Tuning a minibinder against a Tsi6 domain-containing protein

The target is a Tsi6 domain-containing protein from Gammaproteobacteria: MTIKQPQFEDIVELLNKAILILDSESLDGSVKDTKKLFNRIKSVDSIIPSHKNDLYSILRMMLESNAYYDSKAGEHLDQAFVPMKEALGESV

The starting minibinder: SEAEIAQLESNIRRLEGMIEALEQHIADLEAAIARNGPDPDVERLIRLDKFSIEIGERKIEGYEREIEELEEELNN

Folding the sequences together gives this model.
């Protein structure tokens, strides 16, 4: 039996909160990419570096868009870096 | 108005947070290169992060100019 890392629930919850906000704001590109990351994480038992790189890609997209950087979803995405770095064994 | 200035300042703080996150990512990627040697995929991510930081900095400069203009209107 494989046990998921303890940070999984925090990461999944923050991504889901971001998804709900992005969807309510009709930010379709960011919704799609955030859902893709959410589903990738839910399908595995360990956080890997490519998950973190995907989160940075979502952040770059939001920063580059005039419509996206006003979104409260960014707060939840930024908060997700903490448990994600912890799961990777990185300094926080 | 004061409300508009507060919103612009909030936008700046959000952009600064995003820029700080990208700067940390660059530092992590540079550390990986130092440990493991050059890697074109890692170097590409660094270039993408730097490009996005430049965009964010330009947006901040624009908002700071808007705040300055609004503050001048309040003083008149």
């Amino acid at each position: 039996m494989t046990i998921k890392q303890p940070q999984f629930e925090d990461i999944v919850e923050l991504l889901n909160k971001a998804i709900l906000i992005l969807d309510s704001e009709s930010l379709d590109g960011s919704v799609k990419d955030t859902k893709k990351l959410f589903n990738r994480i839910k399908s595995v038992d360990s956080i890997i570096p490519s998950h973190k790189n995907d989160l940075y890609s979502i952040l770059r997209m939001m920063l580059e868009s005039n419509a996206y950087y006003d979104s409260k979803a960014g707060e939840h995405l930024d908060q997700a870096f903490v448990p994600m770095k912890e799961a990777l064994g990185e300094s926080v | 108005s004061e409300a508009e200035i507060a919103q612009l300042e909030s936008n700046i703080r959000r952009l600064e947070g995003m820029i700080e996150a990208l700067e940390q990512h660059i530092a992590d990627l540079e550390a990986a290169i130092a440990r493991n040697g050059p890697d074109p995929d890692v170097e590409r991510l660094i270039r993408l992060d730097k490009f996005s930081i430049e965009i964010g900095e330009r947006k901040i400069e624009g908002y700071e100019r808007e705040i300055e203009e609004l503050e001048e209107e309040l003083n008149n």

All structures and outcomes here are computed predictions, with no experiment behind them.

The first candidate is D28→H/K59→R. Binder D28 forms a salt bridge with target K52, while binder K59 hydrogen-bonds to the target's N66 and L63 backbone. The variant is predicted to bind worse than the start. No reliable pose emerges; losing the salt bridge may matter, but either mutation could be responsible.

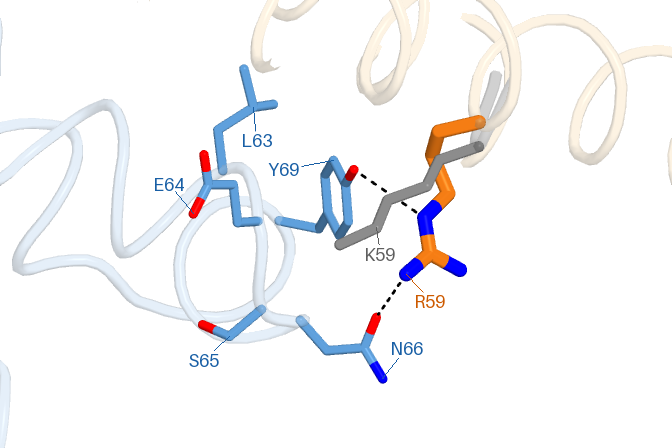
K59→R near target L63, E64, N66 and Y69, with the old side chain gray, the new one orange and the target blue. Dashes in these pictures mark polar contacts in a single prediction; a bond that most other predictions lack is treated as absent in the text.

D28→Q alone removes the charge that sits near both target K52 and the like-charged E90. Its computed effect is unfavorable. The binder's placement becomes uncertain, suggesting that attraction to K52 outweighs repulsion from E90.

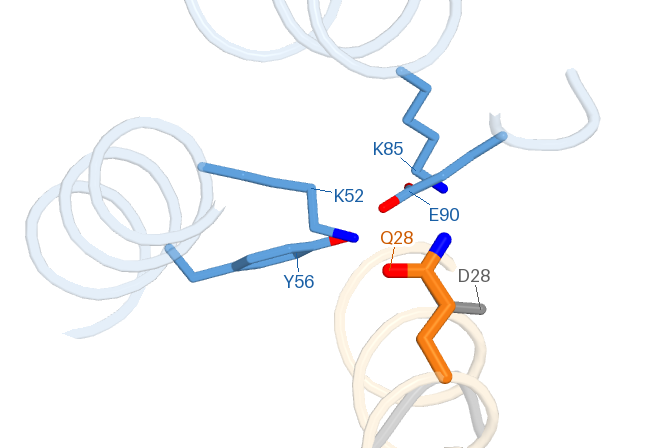
D28→Q, overlaid on the earlier pose, near target K52 and E90.

H25→V/K59→H replaces the same lysine, plus a first-helix histidine that hydrogen-bonds to target N53 and rests against Y56. Introduced into the start, the pair produces a predicted loss in binding. There is no dependable pose, and lost hydrogen bonds at either site could be the cause.

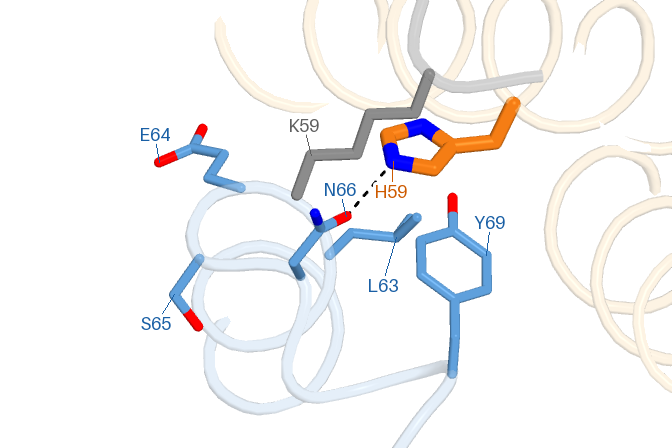
K59→H near target L63, N66 and Y69.

L15→V/Y63→V shrinks two binder residues that press against target Y69, the tyrosine also hydrogen-bonding to it. Think of this as roughly neutral for predicted binding, so the start remains the current lead. V15 touches target L63 and Y69, V63 only grazes Y69, and binder I55 leaves L63. The hydrogen bond looks dispensable, though the mutations might offset each other.

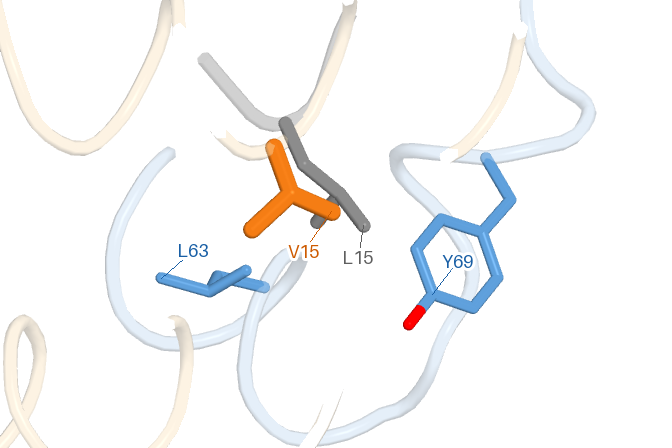
L15→V near target L63 and Y69.

D28→I/D49→N neutralizes two binder aspartates, which pair with target K52 and R60 respectively. The variant is expected to bind less strongly than the current lead. It has no clear pose, plausibly because neither salt bridge can form.

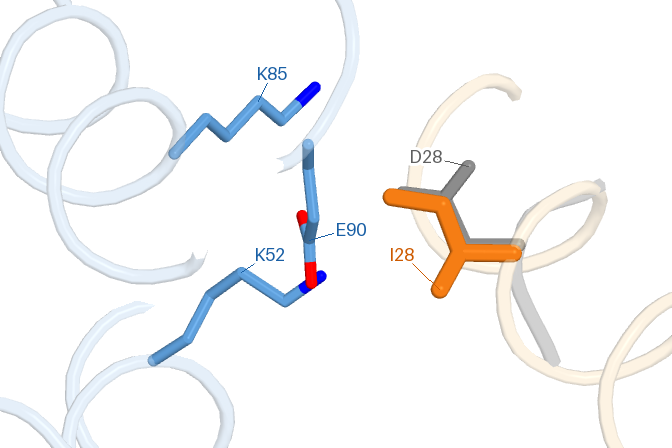
D28→I, overlaid on the earlier pose, near target K52, K85 and E90.

Y63→F removes the hydroxyl through which this second-helix residue hydrogen-bonds to target Y69. If it is introduced, predicted binding improves greatly, making this the current lead. F63 still lies against Y69. Binder R14 shifts its hydrogen bonding from the backbone of target Y69 to that of Y68, while binder M18 loses its packing, and K59 its hydrogen bond, with target L63. A ring without the hydroxyl may let this end of the interface settle more comfortably.

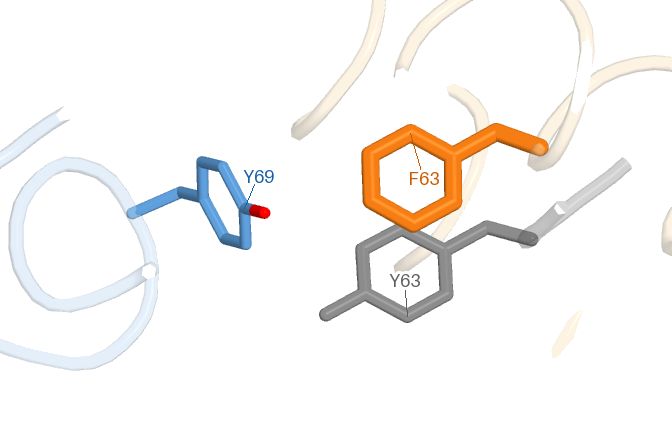
Y63→F beside target Y69.

D49→E lengthens the binder acid that pairs with target R60. The variant is predicted to bind far worse. Although the charge is kept, no trustworthy pose remains, so the salt bridge probably depends on aspartate's shorter reach.

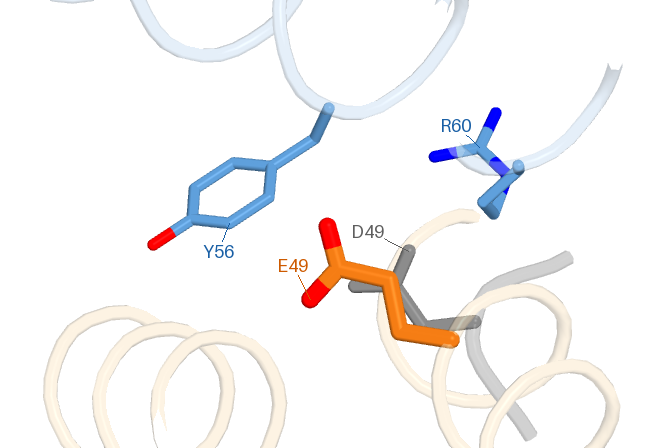
D49→E near target Y56 and R60.

N11→M/S52→Y changes binder residues touching target Y69 and R60 respectively. The modelled effect is unfavorable. M11 stays against Y69, and Y52 spreads over target R60, L63 and E64, hydrogen-bonding to the last, while binder I55 loses E64. The tyrosine may crowd its neighbor, though its effect is not isolated. Added contacts need not mean a better design.

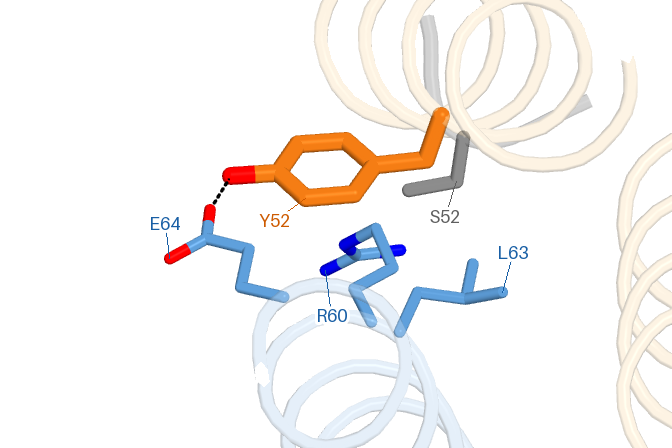
S52→Y near target R60, L63 and E64.

Next comes R14→N/G56→M. Binder R14 hydrogen-bonds to the target backbone at Y68 and G74, lies against Y68 and E75, and pairs with D78; binder G56 just brushes target L63. Introduced into the current lead, these mutations produce a large predicted loss in binding. The pose is unresolved. Asparagine may be too short for arginine's network, or methionine too bulky for glycine's place.

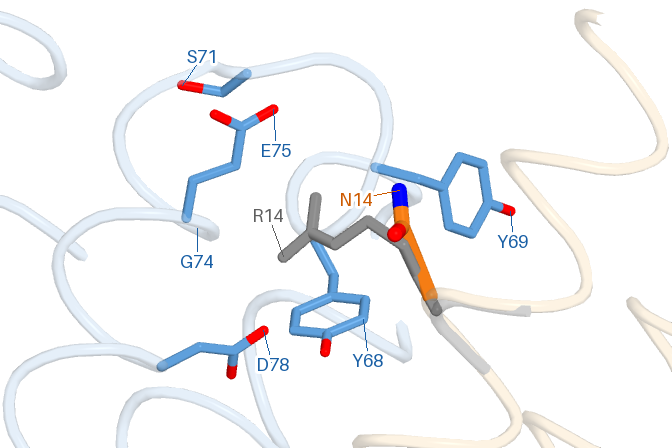
R14→N, overlaid on the earlier pose, near target Y68, G74, E75 and D78.

S10→K/V42→S alters one position on each binder helix, neither in steady contact with the target. Think of it as a predicted upgrade, and both mutations join the current lead. K10 forms a salt bridge with target E75, while S42 makes no lasting contact. The charge pair may contribute, but the credit cannot be divided.

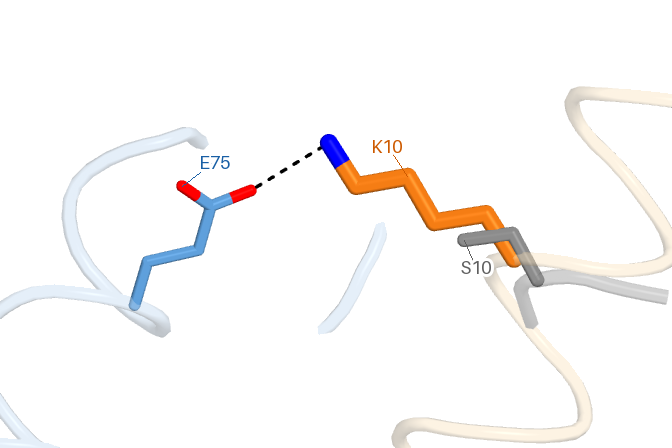
S10→K beside target E75.

H25→E puts an acid where the binder's histidine meets target N53 and Y56. The variant is expected to bind far less strongly than the current lead. No convincing pose appears, perhaps because glutamate cannot reproduce the ring's mix of packing and hydrogen bonding.

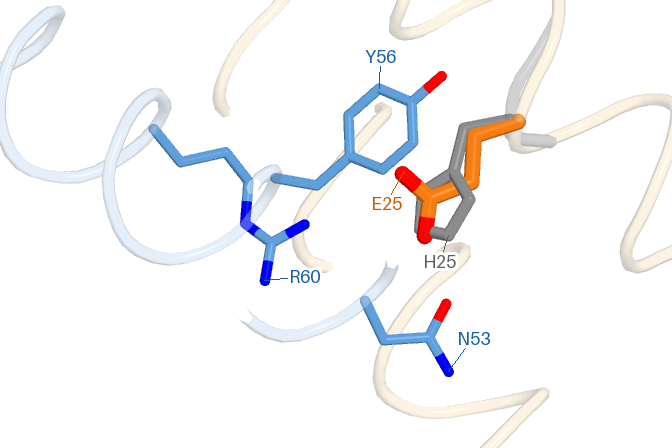
H25→E, overlaid on the earlier pose, near target N53, Y56 and R60.

H25→R/I55→K places positive charges at that same site and at binder I55, which rests on target L63 and E64. If both are introduced, predicted binding weakens sharply. The placement is unreliable; long, flexible side chains may be poor substitutes at either spot.

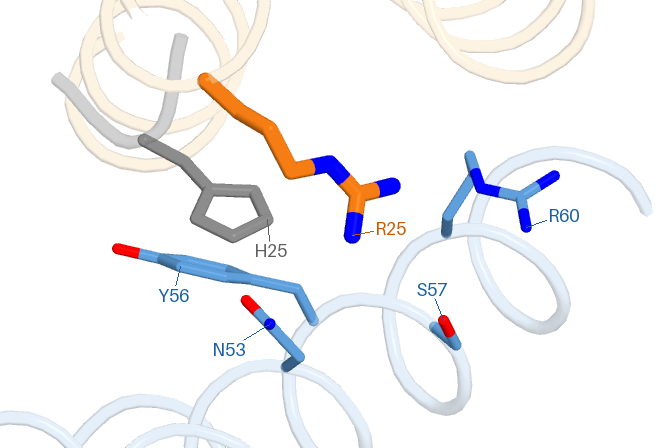
H25→R near target N53, Y56, S57 and R60.

Q24→E adds a charge at a first-helix position with no steady target contact. The variant is predicted to bind better and becomes the current lead. E24 forms a salt bridge with target K85, the likely source of the gain. Binder M18 also picks up target Y56, while binder I55 lets go of target L63.

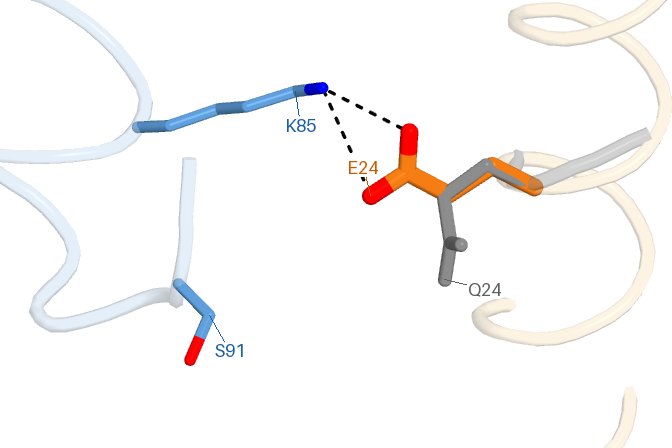
Q24→E near target K85 and S91.

L22→F enlarges a binder leucine nestled against target Y56 and R60. The computed effect is strongly unfavorable. F22 keeps both partners, but binder L15 loses target L63, and binder M18 loses target Y56. The bigger ring may prop the surfaces apart.

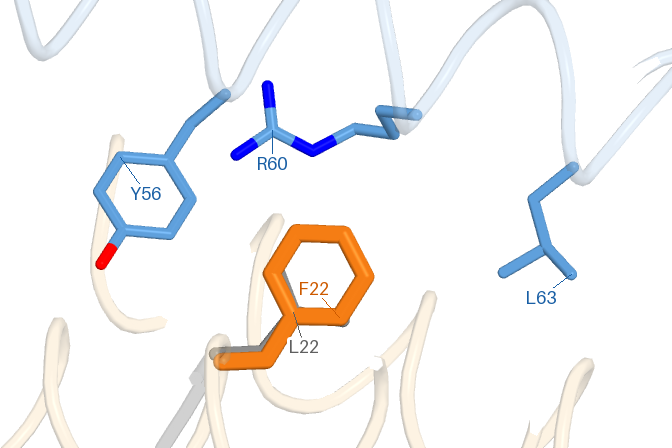
L22→F near target Y56, R60 and L63.

H25→M offers target N53 and Y56 a flexible, nonpolar side chain in place of the binder's histidine. Introduced into the current lead, it produces a large loss in predicted binding. No firm pose results, which suggests that hydrophobic bulk alone cannot replace a hydrogen-bonding ring.

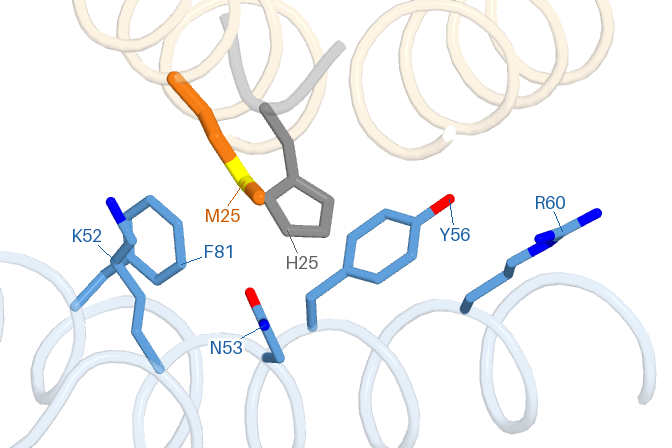
H25→M near target K52, N53, Y56 and R60.

D49→H/I55→E changes the binder's partners for target R60 and E64. Think of it as a major predicted downgrade. H49 touches and hydrogen-bonds to R60 without the salt bridge, and E55 sits close to the like-charged E64. Farther off, binder K10 loses target E75, and binder R14 its hydrogen bonds to target Y68. Poorer charge matching is a plausible cause.

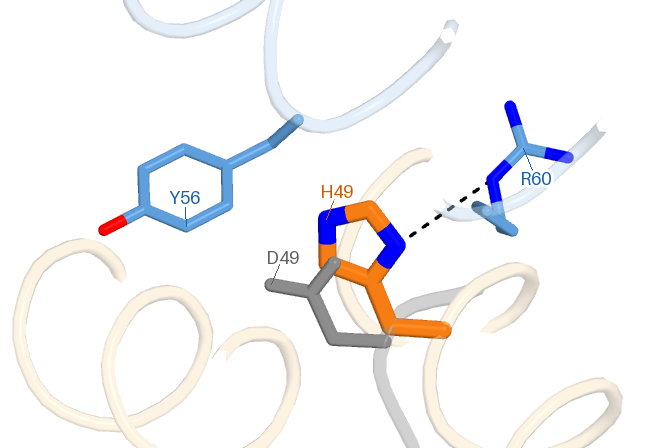
D49→H near target Y56 and R60.

K10→L/N11→H replaces the binder lysine paired with target E75 and the asparagine touching target Y69. The variant is expected to bind about as strongly as the current lead, which stays in place. H11 keeps Y69, but the salt bridge disappears, and binder L15 and M18 lose target L63 and Y56 respectively. That bridge seems to be worth little, unless H11 compensates.

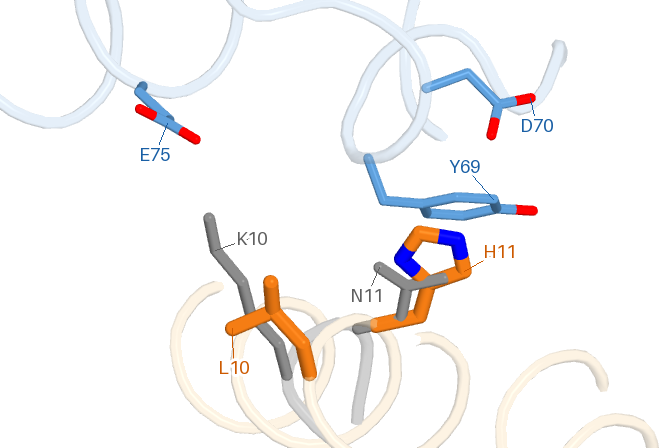
K10→L/N11→H near target Y69, D70 and E75.

R14→K/H25→D swaps the binder arginine spanning target Y68, G74, E75 and D78, along with the histidine at target N53 and Y56. If the pair is introduced, predicted binding falls steeply. No credible pose is found. Lysine keeps the charge but lacks arginine's branched hydrogen-bonding tip, and aspartate lacks histidine's ring, so either could be at fault.

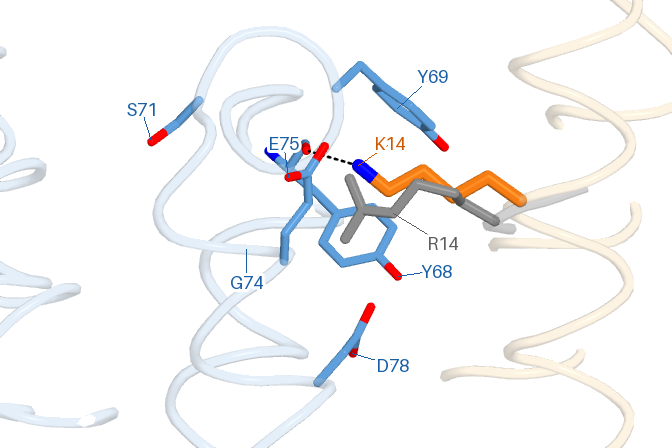
R14→K near target Y68, G74, E75 and D78.

The best design overall carries S10→K/Q24→E/V42→S/Y63→F and is predicted to bind far better than the start, with a confidently modelled interface: SEAEIAQLEKNIRRLEGMIEALEEHIADLEAAIARNGPDPDSERLIRLDKFSIEIGERKIEGFEREIEELEEELNN

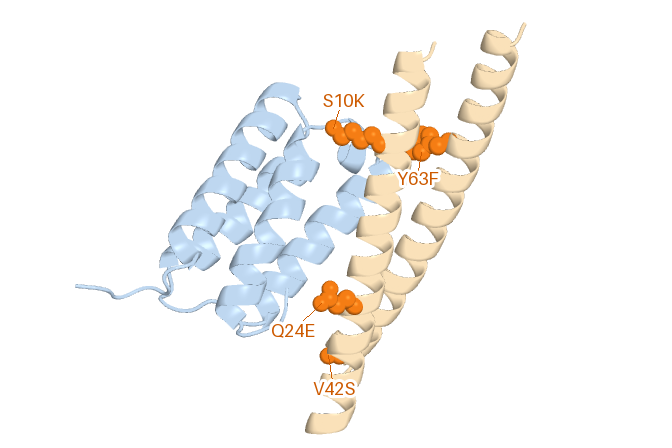
The final complex, with the target pale blue, the binder pale orange and side chains that differ from the start as orange spheres.

The predictions favor a binder whose two helices lay snug nonpolar side chains across the target's Y56, L59, L63, Y68 and Y69. Binder L15, M18, L22 and F63 do this job, with phenylalanine much preferred to tyrosine at 63, and leucine to phenylalanine at 22. Histidine is favored at binder position 25, against target N53 and Y56. Binder R14 and K59 also look worth keeping for their hydrogen bonds, though neither is changed alone.

Around that core, the predictions favor complementary charges: binder D28, D49 and E24 facing target K52, R60 and K85 respectively, with binder K10 apparently optional. They argue against neutralizing D28, lengthening D49 or replacing H25, and, less certainly, against bulk at binder positions 52 and 56 or a charge at 55.